# Mutating an antibody Fv against methionine–tRNA ligase

Methionine–tRNA ligase is the enzyme that attaches methionine to its tRNA. The site studied here was a patch of strands and loops that mixed charged and hydrophobic side chains.

The target sequence, possibly a single domain of the enzyme: MVTIEDFSKIELRIGKIVEVEDLEGAKKPIYAMKVDLGELGIRSIAAGIKDVYSKEQLLGKRVVVVANLDPKRIANFVSEGMVLAAEDESGISLLGPDKELMPGSRVR

The starting Fv: VH: QVQLVQSGAEVKKPGASVKVSCKASGYTFTKGVMNWMRQAPGQGLEWMGWIVLGTRRITYADKFQGRVTFTLDTSISTAYMELSRLRSDDTAVYYCARDISESDFSPEYDEIWGQGTLVTVSS VL: DVVMTQSPLSLPVTLGQPASISCRSSQSVENEYGFTELHWYLQKPGQSPQLLIYLASNRASGVPDRFSGSGSGTDFTLKISRVEAEDVGVYYCMQDLQFPLTFGQGTKLEIK

In silico complex, binder last:
């Protein structure tokens, strides 16, 4: 069982993707991105969504970011968050706000 | 020329604190992470934690949580490690180390280490 | 914590002969993107450690091609095809997949 107190430990924010690059040498299709989190600054974030999204589709997109994960090294890249996605048999889709919101908006 | 130059050796009493500096040059200071390690005499390497140089976000090894503090002074390209409530088993050579690479997006990886700072805690 | 176990801990070698060092991790060090976050370092006498091999099998800049790394999953090997006098020192494997970052105990290579 997860309590509401456990859930509240996770910091969720709206991010705006402002840069998307390939991560060379990866054996899986990943992007290295820079994501604007408003007051939290711009974060480097890796995401395994290259098979599903083009760079053009991602630039400017609002996404939901887990903002309080420990930084994680992925080869020479340091990822400082995680974008949320959902998946069914038809594919992967990034989660985002239904209406446009400012980067850094809280998610609850 | 990429360099990490650390402050000099220190001798401390149990219960004191020590602050080791690590001055970087020859590479963008705010890129990548700065790691801190230590090595007790005749022993292996132990990771103490790291700081993301661009965002100042820190991860401490649990063993040091509450006793160690990492800080940066970007105006002089210097990272600091402060260890408090010293005890005799904190006697070690302390190292800073950072990744150096041409691109965040290439798997190419290289590292440079400081020369080490001997901290002796004698009771 | 991921435990890194090296073997042997002491490795006397005749100049010009091959050497091989084993490193075993207590769990896989491959991340979800297919990178193996396993690295090898050499600490020569009186010096700071230096990176030799990154991501299991890639030589760092300036490292001679007599050094090679291999392995996957939890079992890794560093090989020196022909040991030279400058190779003396302590070799460490290290994983940076999970916090805390952890090193093996070290393998001291000596010329006999």
């Amino acid at each position: 069982m997860v309590t509401i107190e456990d859930f509240s430990k996770i910091e969720l924010r709206i991010g705006k993707i402002v840069e998307v690059e390939d991560l060379e040498g990866a054996k899986k299709p990943i992007y290295a991105m820079k994501v604007d989190l408003g007051e939290l600054g711009i974060r480097s974030i890796a995401a395994g969504i290259k098979d599903v999204y083009s760079k053009e589709q991602l630039l400017g997109k609002r996404v939901v970011v887990v903002a309080n994960l420990d930084p994680k090294r992925i080869a020479n890249f340091v990822s400082e968050g995680m974008v949320l996605a959902a998946e069914d048999e038809s594919g992967i889709s990034l989660l985002g706000p239904d209406k446009e919101l400012m980067p850094g908006s809280r998610v609850r | 020329q990429v360099q990490l130059v650390q402050s000099g050796a220190e001798v401390k009493k149990p219960g004191a604190s020590v602050k080791v500096s690590c001055k970087a040059s020859g590479y963008t200071f705010t890129k990548g992470v700065m790691n801190w390690m230590r090595q007790a005499p005749g022993q292996g390497l132990e990771w103490m934690g790291w700081i993301v140089l661009g965002t100042r976000r820190i991860t401490y090894a649990d063993k040091f949580q509450g006793r160690v503090t990492f800080t940066l002074d970007t105006s002089i390209s210097t990272a600091y490690m402060e260890l408090s409530r010293l005890r005799s088993d904190d006697t070690a050579v302390y190292y800073c180390a950072r990744d150096i690479s041409e691109s965040d997006f290439s798997p190419e990886y290289d590292e440079i280490w400081g020369q080490g700072t001997l901290v002796t805690v004698s009771s | 914590d991921v435990v890194m176990t090296q073997s042997p801990l002491s490795l006397p070698v005749t100049l010009g002969q091959p050497a091989s060092i084993s490193c075993r991790s207590s769990q896989s060090v491959e991340n979800e993107y297919g990178f193996t976050e396993l690295h090898w370092y050499l600490q020569k006498p009186g010096q700071s450690p230096q990176l030799l091999i990154y991501l299991a099998s890639n030589r760092a800049s300036g490292v001679p091609d007599r050094f090679s790394g291999s392995g996957s999953g939890t079992d890794f090997t560093l090989k020196i095809s022909r040991v030279e006098a400058e190779d003396v020192g302590v070799y460490y494997c290290m994983q940076d997949l999970q916090f805390p970052l952890t090193f093996g105990q070290g393998t001291k290579l000596e010329i006999k």

All structures and binding outcomes were computed rather than measured. Residues were numbered sequentially along each chain, not by an antibody convention. Each trial was compared with the working design, the best variant up to that point.

## Trial 1: heavy-chain F105Y and light-chain G34Q

Swapped into the starting design, heavy-chain F105Y and light-chain G34Q boosted predicted binding, and both were kept. The tyrosine preserved packing against target E21 and A32 and added F77. The glutamine lay against target K27 and K28, where glycine had only grazed K27, although two neighbouring backbone hydrogen bonds disappeared. Either mutation could have supplied the gain.

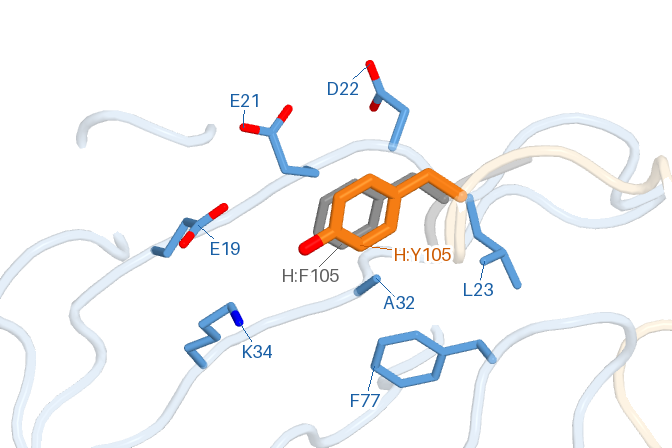
Heavy-chain F105Y near target E21, A32 and F77, with the old side chain gray, the new one orange and target residues blue. Dashes in these pictures mark polar contacts in a single prediction; some don't hold up in repeat predictions, and the text doesn't count them.

## Trial 2: light-chain Y33R

With light-chain Y33R engineered in, the Fv became a far looser predicted partner, so tyrosine stayed. Its ring had rested on target I30 and I74. The variant could not be placed reliably, but a positive charge plausibly suited neither this hydrophobic patch nor the nearby lysines.

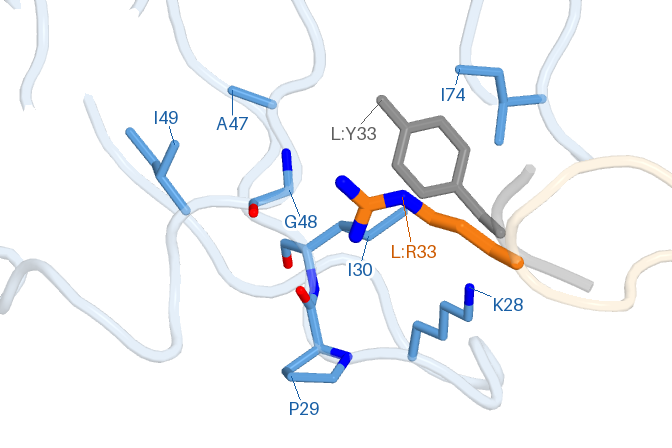
Light-chain Y33R laid onto the earlier design's pose, near target K28, I30 and I74.

## Trial 3: heavy-chain D104E

The Fv bearing heavy-chain D104E far outperformed the working design in the predictions and replaced it. Aspartate had scarcely reached the target. Glutamate formed a salt bridge with target K34, packed against F77 and made a backbone hydrogen bond with it. Its extra methylene probably supplied the necessary reach, outweighing the loss of links from heavy-chain D99 and S103 to target R73 and N76, respectively.

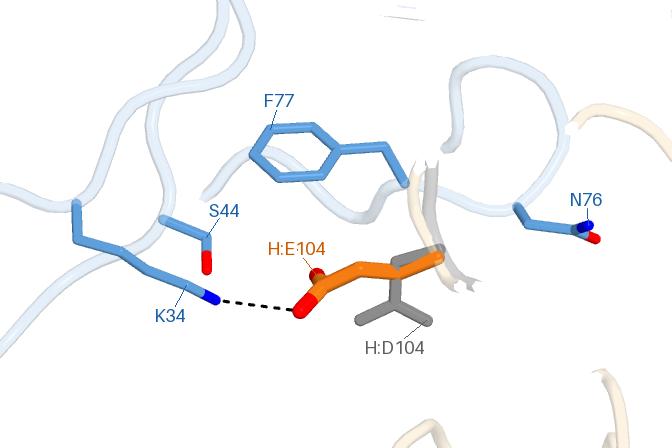
Heavy-chain D104E near target K34, N76 and F77.

## Trial 4: heavy-chain Y109H

Introduced into the working design, heavy-chain Y109H produced a gain in computed binding and was carried forward. Tyrosine had simply leaned on target N76, whereas histidine hydrogen-bonded to it, suggesting that the smaller polar ring better matched the amide. The salt bridge between heavy-chain D99 and target R73 also returned.

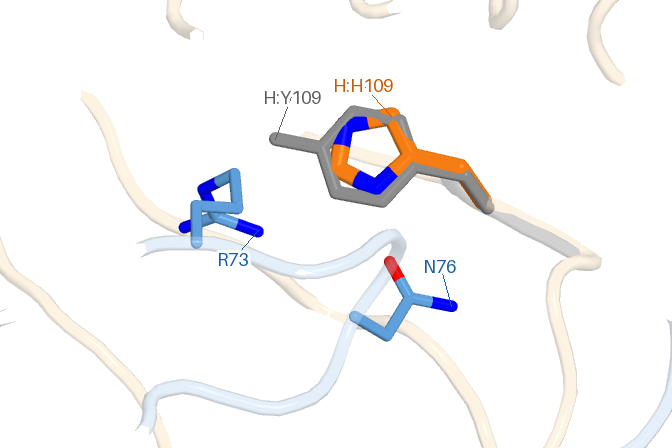
Heavy-chain Y109H beside target R73 and N76.

## Trial 5: light-chain Q34G/F99Y/L101F

With light-chain Q34G/F99Y/L101F present, the modelled hold tightened, and all three were kept. The tyrosine still packed on target D70 and hydrogen-bonded to the P71 backbone, which phenylalanine's side chain could not do. The restored glycine gave up packing on target K27 and K28, and light-chain F101 made no lasting target contact. New hydrogen bonds also joined heavy-chain T59 to target D70, and light-chain Y33 to target K28. No single mutation could be credited.

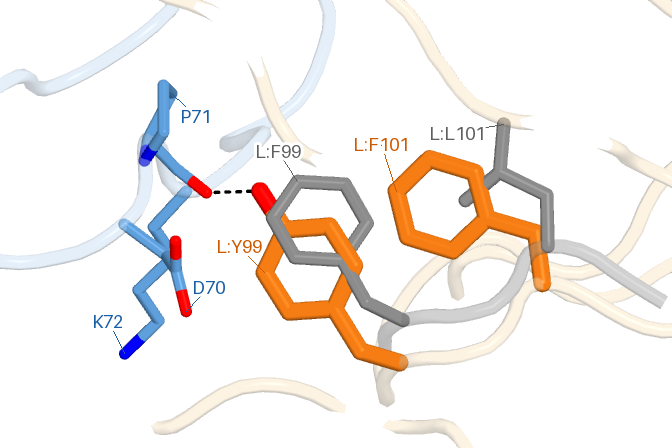
Light-chain F99Y/L101F with target D70, P71 and K72.

## Trial 6: heavy-chain Y105F

The heavy-chain Y105F reversal left predicted binding essentially unaltered, so tyrosine remained. Both rings covered target E21, A32 and F77, and the backbone bond to target E24 persisted. The hydroxyl therefore seemed dispensable in this background.

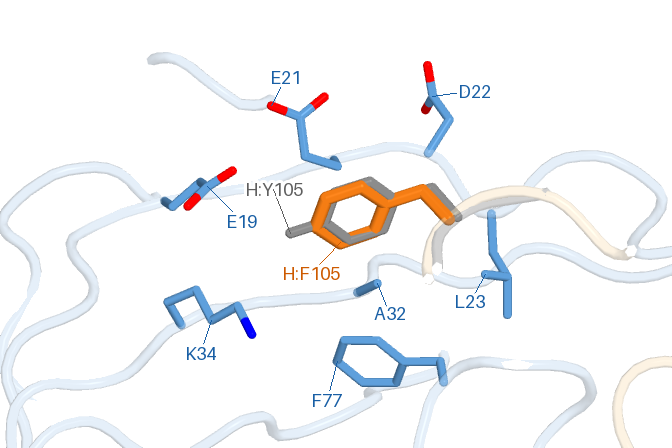
Heavy-chain Y105F near target E21, A32 and F77.

## Trial 7: heavy-chain V33A/R57Y

Engineering in heavy-chain V33A/R57Y gave a looser predicted partner, and the pair was dropped. Alanine lost valine's contact with target V78. Tyrosine hydrogen-bonded to the backbone of target N68 and L69, but forfeited arginine's salt bridge with E80. Either loss may have outweighed the relief of removing a positive charge near target R43.

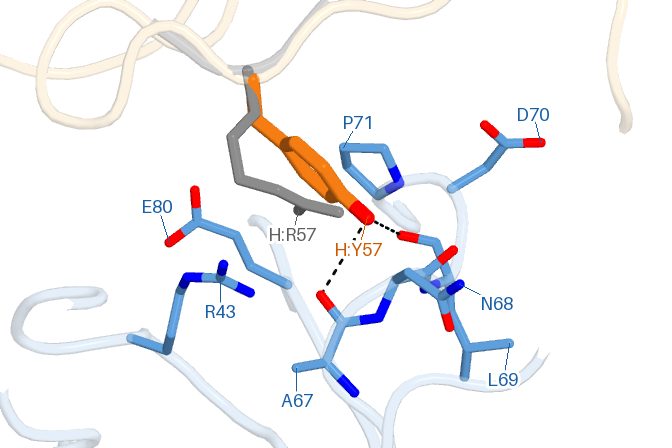
Heavy-chain R57Y among target R43, N68, L69 and E80.

## Trial 8: heavy-chain V52I

The Fv bearing heavy-chain V52I performed much like the working design in the model and was not adopted. Both side chains touched target P71 and E80, so the added carbon apparently contributed little.

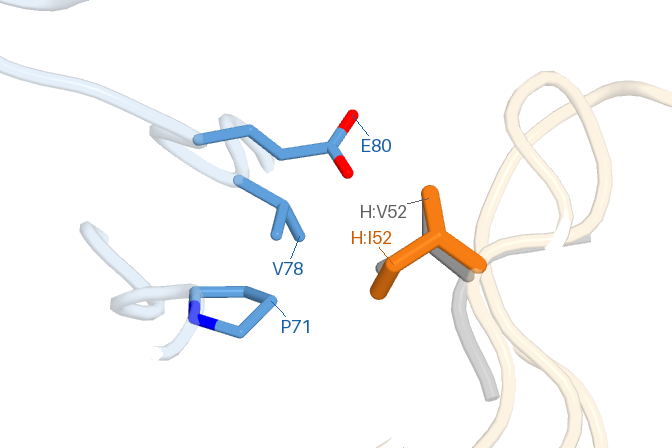
Heavy-chain V52I near target P71, V78 and E80.

## Trial 9: heavy-chain V52I/Y105F and light-chain N31D

Introduced together, heavy-chain V52I/Y105F and light-chain N31D produced no clear change in predicted binding and were set aside. The conservative heavy-chain replacements kept their partners, while light-chain position 31 only brushed target R73 and I74. Its new charge formed no salt bridge.

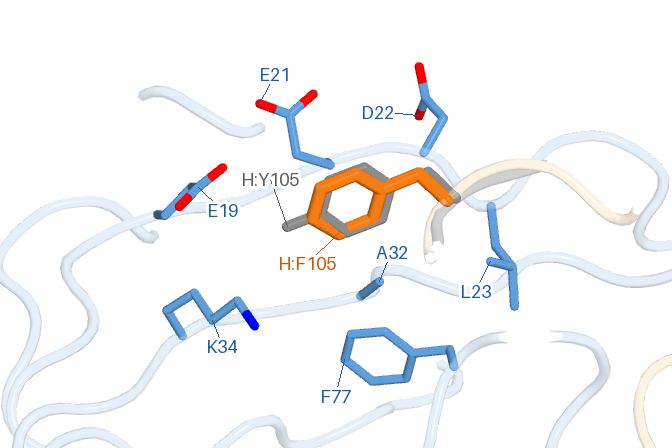
Heavy-chain Y105F with target E21, A32 and F77.

## Trial 10: heavy-chain P107K

With heavy-chain P107K present, the computed hold stayed about the same, and proline was retained. Lysine kept the packing on target E24 and added a hydrogen bond through its backbone, but the opposite charges did not pair.

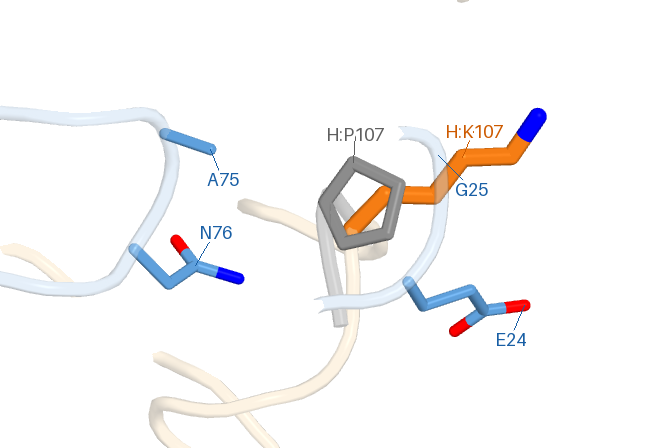
Heavy-chain P107K near target E24 and G25.

## Trial 11: heavy-chain T59V and light-chain N31D

Swapped into the working design, heavy-chain T59V and light-chain N31D hardly altered predicted binding, and neither was kept. Valine lost threonine's hydrogen bond to target D70 but packed on both D70 and P71, perhaps an even exchange. The aspartate again stayed peripheral.

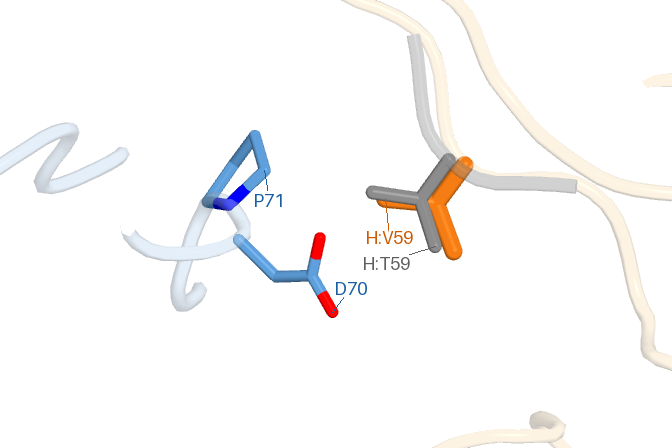
Heavy-chain T59V beside target D70 and P71.

## Trial 12: heavy-chain E108S and light-chain E37W

Once heavy-chain E108S and light-chain E37W were engineered in, the Fv was predicted to be a far looser partner, and both were discarded. Serine preserved the backbone bond to target N76. Tryptophan spread over target R73, I74 and A75 but lost glutamate's hydrogen bond to the A75 backbone, while light-chain Y33, F35 and L55 each lost a contact. Crowding by the indole was a plausible cause, although it was not tested alone.

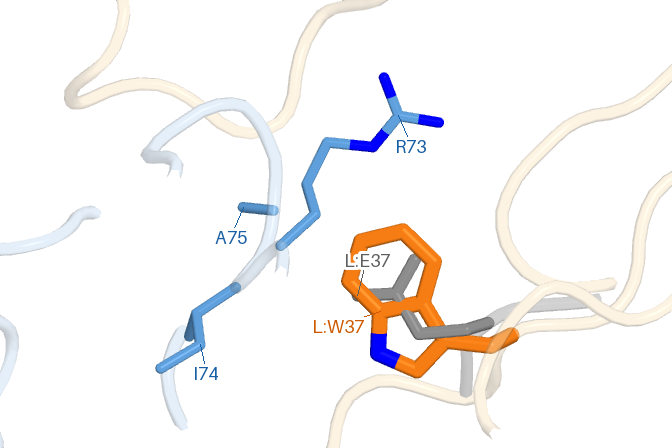
Light-chain E37W beside target R73, I74 and A75.

## Trial 13: heavy-chain S106Y and light-chain Y33Q

The Fv bearing heavy-chain S106Y and light-chain Y33Q roughly matched the working design in predicted binding and was not adopted. The new tyrosine kept the backbone bond to target N76 and added packing on E24. Glutamine still covered target I30 and I74 but lost hydrogen bonds to K28 and G48. Gains may have offset losses, or an uncharged side chain may have sufficed.

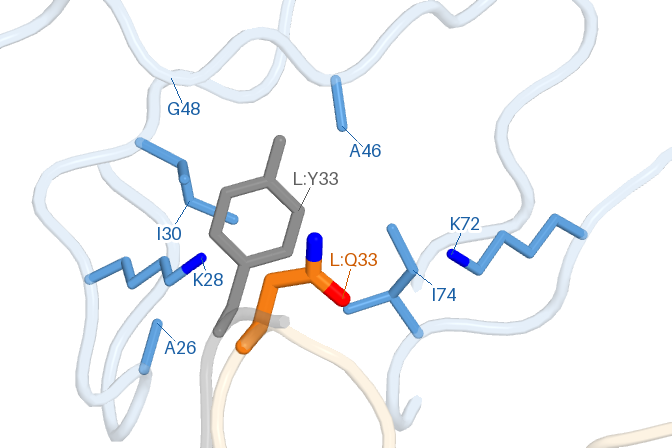
Light-chain Y33Q near target K28, I30, G48 and I74.

## Trial 14: light-chain G34S

Introducing light-chain G34S produced no net change in modelled binding, so glycine stayed. Serine packed on target K27, but neighbouring light-chain Y33 lost its backbone bonds to target K27 and K28, possibly cancelling the benefit.

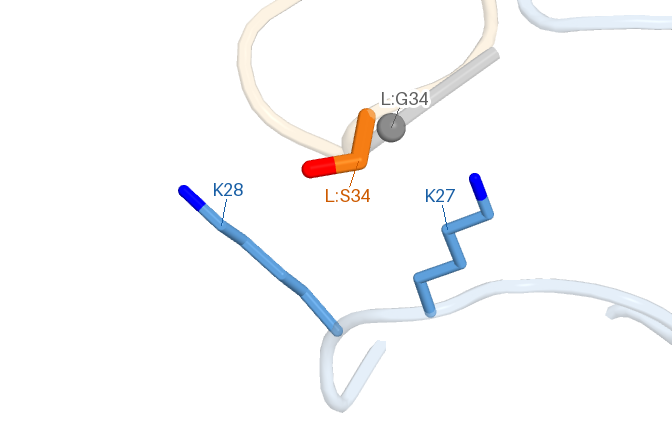
Light-chain G34S beside target K27 and K28.

## Trial 15: heavy-chain Y105G/E108Y and light-chain Y33P

With heavy-chain Y105G/E108Y and light-chain Y33P present, the predicted hold loosened, and none was kept. Glycine surrendered the ring's packing on target E21, A32 and F77, while the new tyrosine preserved the backbone bond to N76. Proline still touched target I30 and I74 but lost bonds to K28 and G48. Heavy-chain H109 also lost its bond to target N76, so several losses may have contributed.

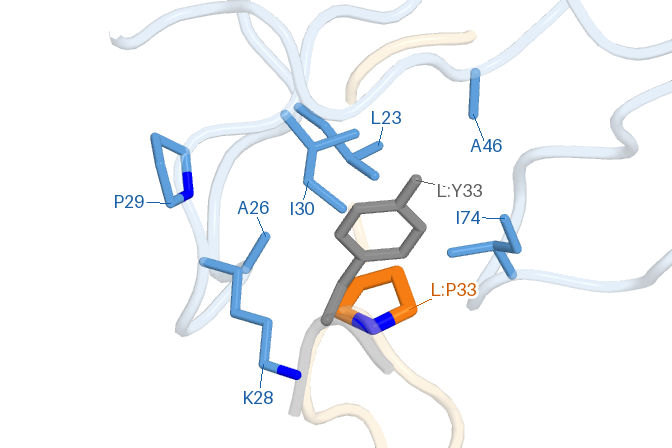
Light-chain Y33P near target K28, I30 and I74.

## Trial 16: heavy-chain N35D/T55R and light-chain Y99F

Swapped in together, heavy-chain N35D/T55R and light-chain Y99F severely impaired predicted binding and were rejected. Arginine replaced threonine's hydrogen bond to target E80 with a salt bridge, but brought positive charge close to target R43. Heavy-chain V52 meanwhile lost its packing. Phenylalanine gave up the bond to the target P71 backbone, and aspartate lost asparagine's faint contact with target R73. Repulsion and crowding were plausible causes, but the three mutations were not separated.

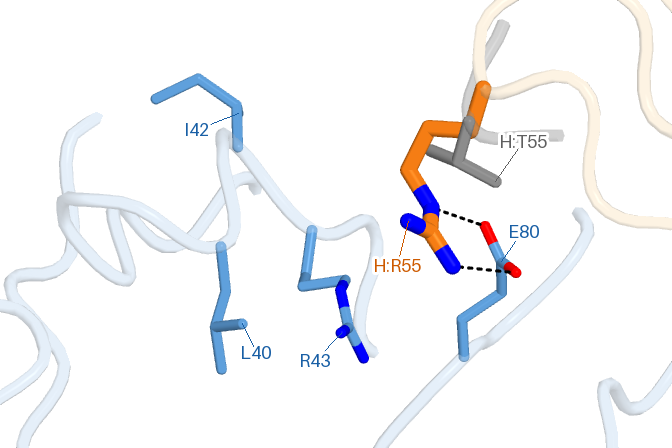
Heavy-chain T55R near target I42, R43 and E80.

## Trial 17: light-chain E32Q/E37Q

Engineering in light-chain E32Q/E37Q left the Fv an essentially unchanged partner in the model, and the glutamates stayed. Light-chain Q32 lost the salt bridge to target K72, while light-chain Q37 hydrogen-bonded to the backbone of target R73 as well as A75. Neither charge appeared essential, although opposing effects could have cancelled.

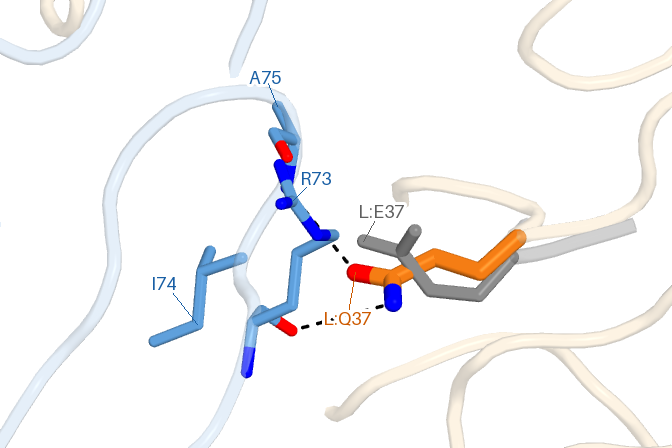
Light-chain E37Q beside target R73, I74 and A75.

## The final design and what the target favored

The best design came from trial 5, and its predicted binding far exceeded that of the start. It carried heavy-chain D104E/F105Y/Y109H and light-chain F99Y/L101F, and its interface was modelled with confidence.

The final Fv: VH: QVQLVQSGAEVKKPGASVKVSCKASGYTFTKGVMNWMRQAPGQGLEWMGWIVLGTRRITYADKFQGRVTFTLDTSISTAYMELSRLRSDDTAVYYCARDISESEYSPEHDEIWGQGTLVTVSS VL: DVVMTQSPLSLPVTLGQPASISCRSSQSVENEYGFTELHWYLQKPGQSPQLLIYLASNRASGVPDRFSGSGSGTDFTLKISRVEAEDVGVYYCMQDLQYPFTFGQGTKLEIK

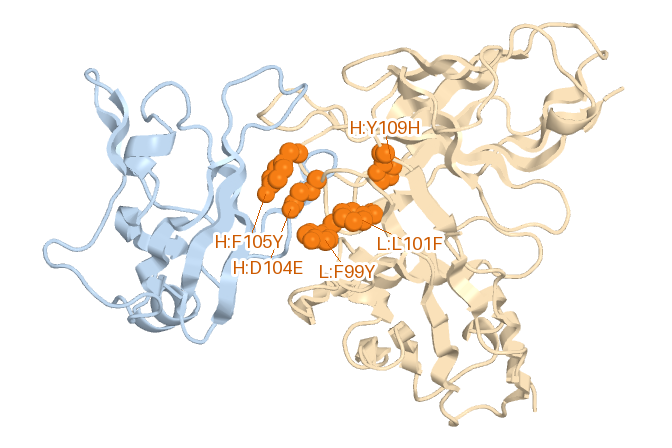
The whole final complex, with the target pale blue, the binder pale orange and side chains that differ from the start as orange spheres.

The predictions most clearly favored heavy-chain E104, an acid long enough to reach target K34, and heavy-chain H109, a hydrogen-bonding partner for target N76. Either phenylalanine or tyrosine served at heavy-chain 105.

The favored interface also placed heavy-chain V33, W50 and V52 against the target's P71 and V78 patch, heavy-chain T55 and R57 against target E80, and heavy-chain D99 and light-chain D96 against target R73. On the light chain, it used an uncharged residue at 33 over target I30 and I74, a ring at 35, glutamate or glutamine at 37, and tyrosine at 99.

The predictions strongly disfavored arginine at light-chain 33. On the weaker evidence of combined mutations, they also argued against tryptophan at light-chain 37, arginine at heavy-chain 55, removing the ring at heavy-chain 105, and replacing heavy-chain V33 and R57 together. An added contact alone was no guarantee of better predicted binding.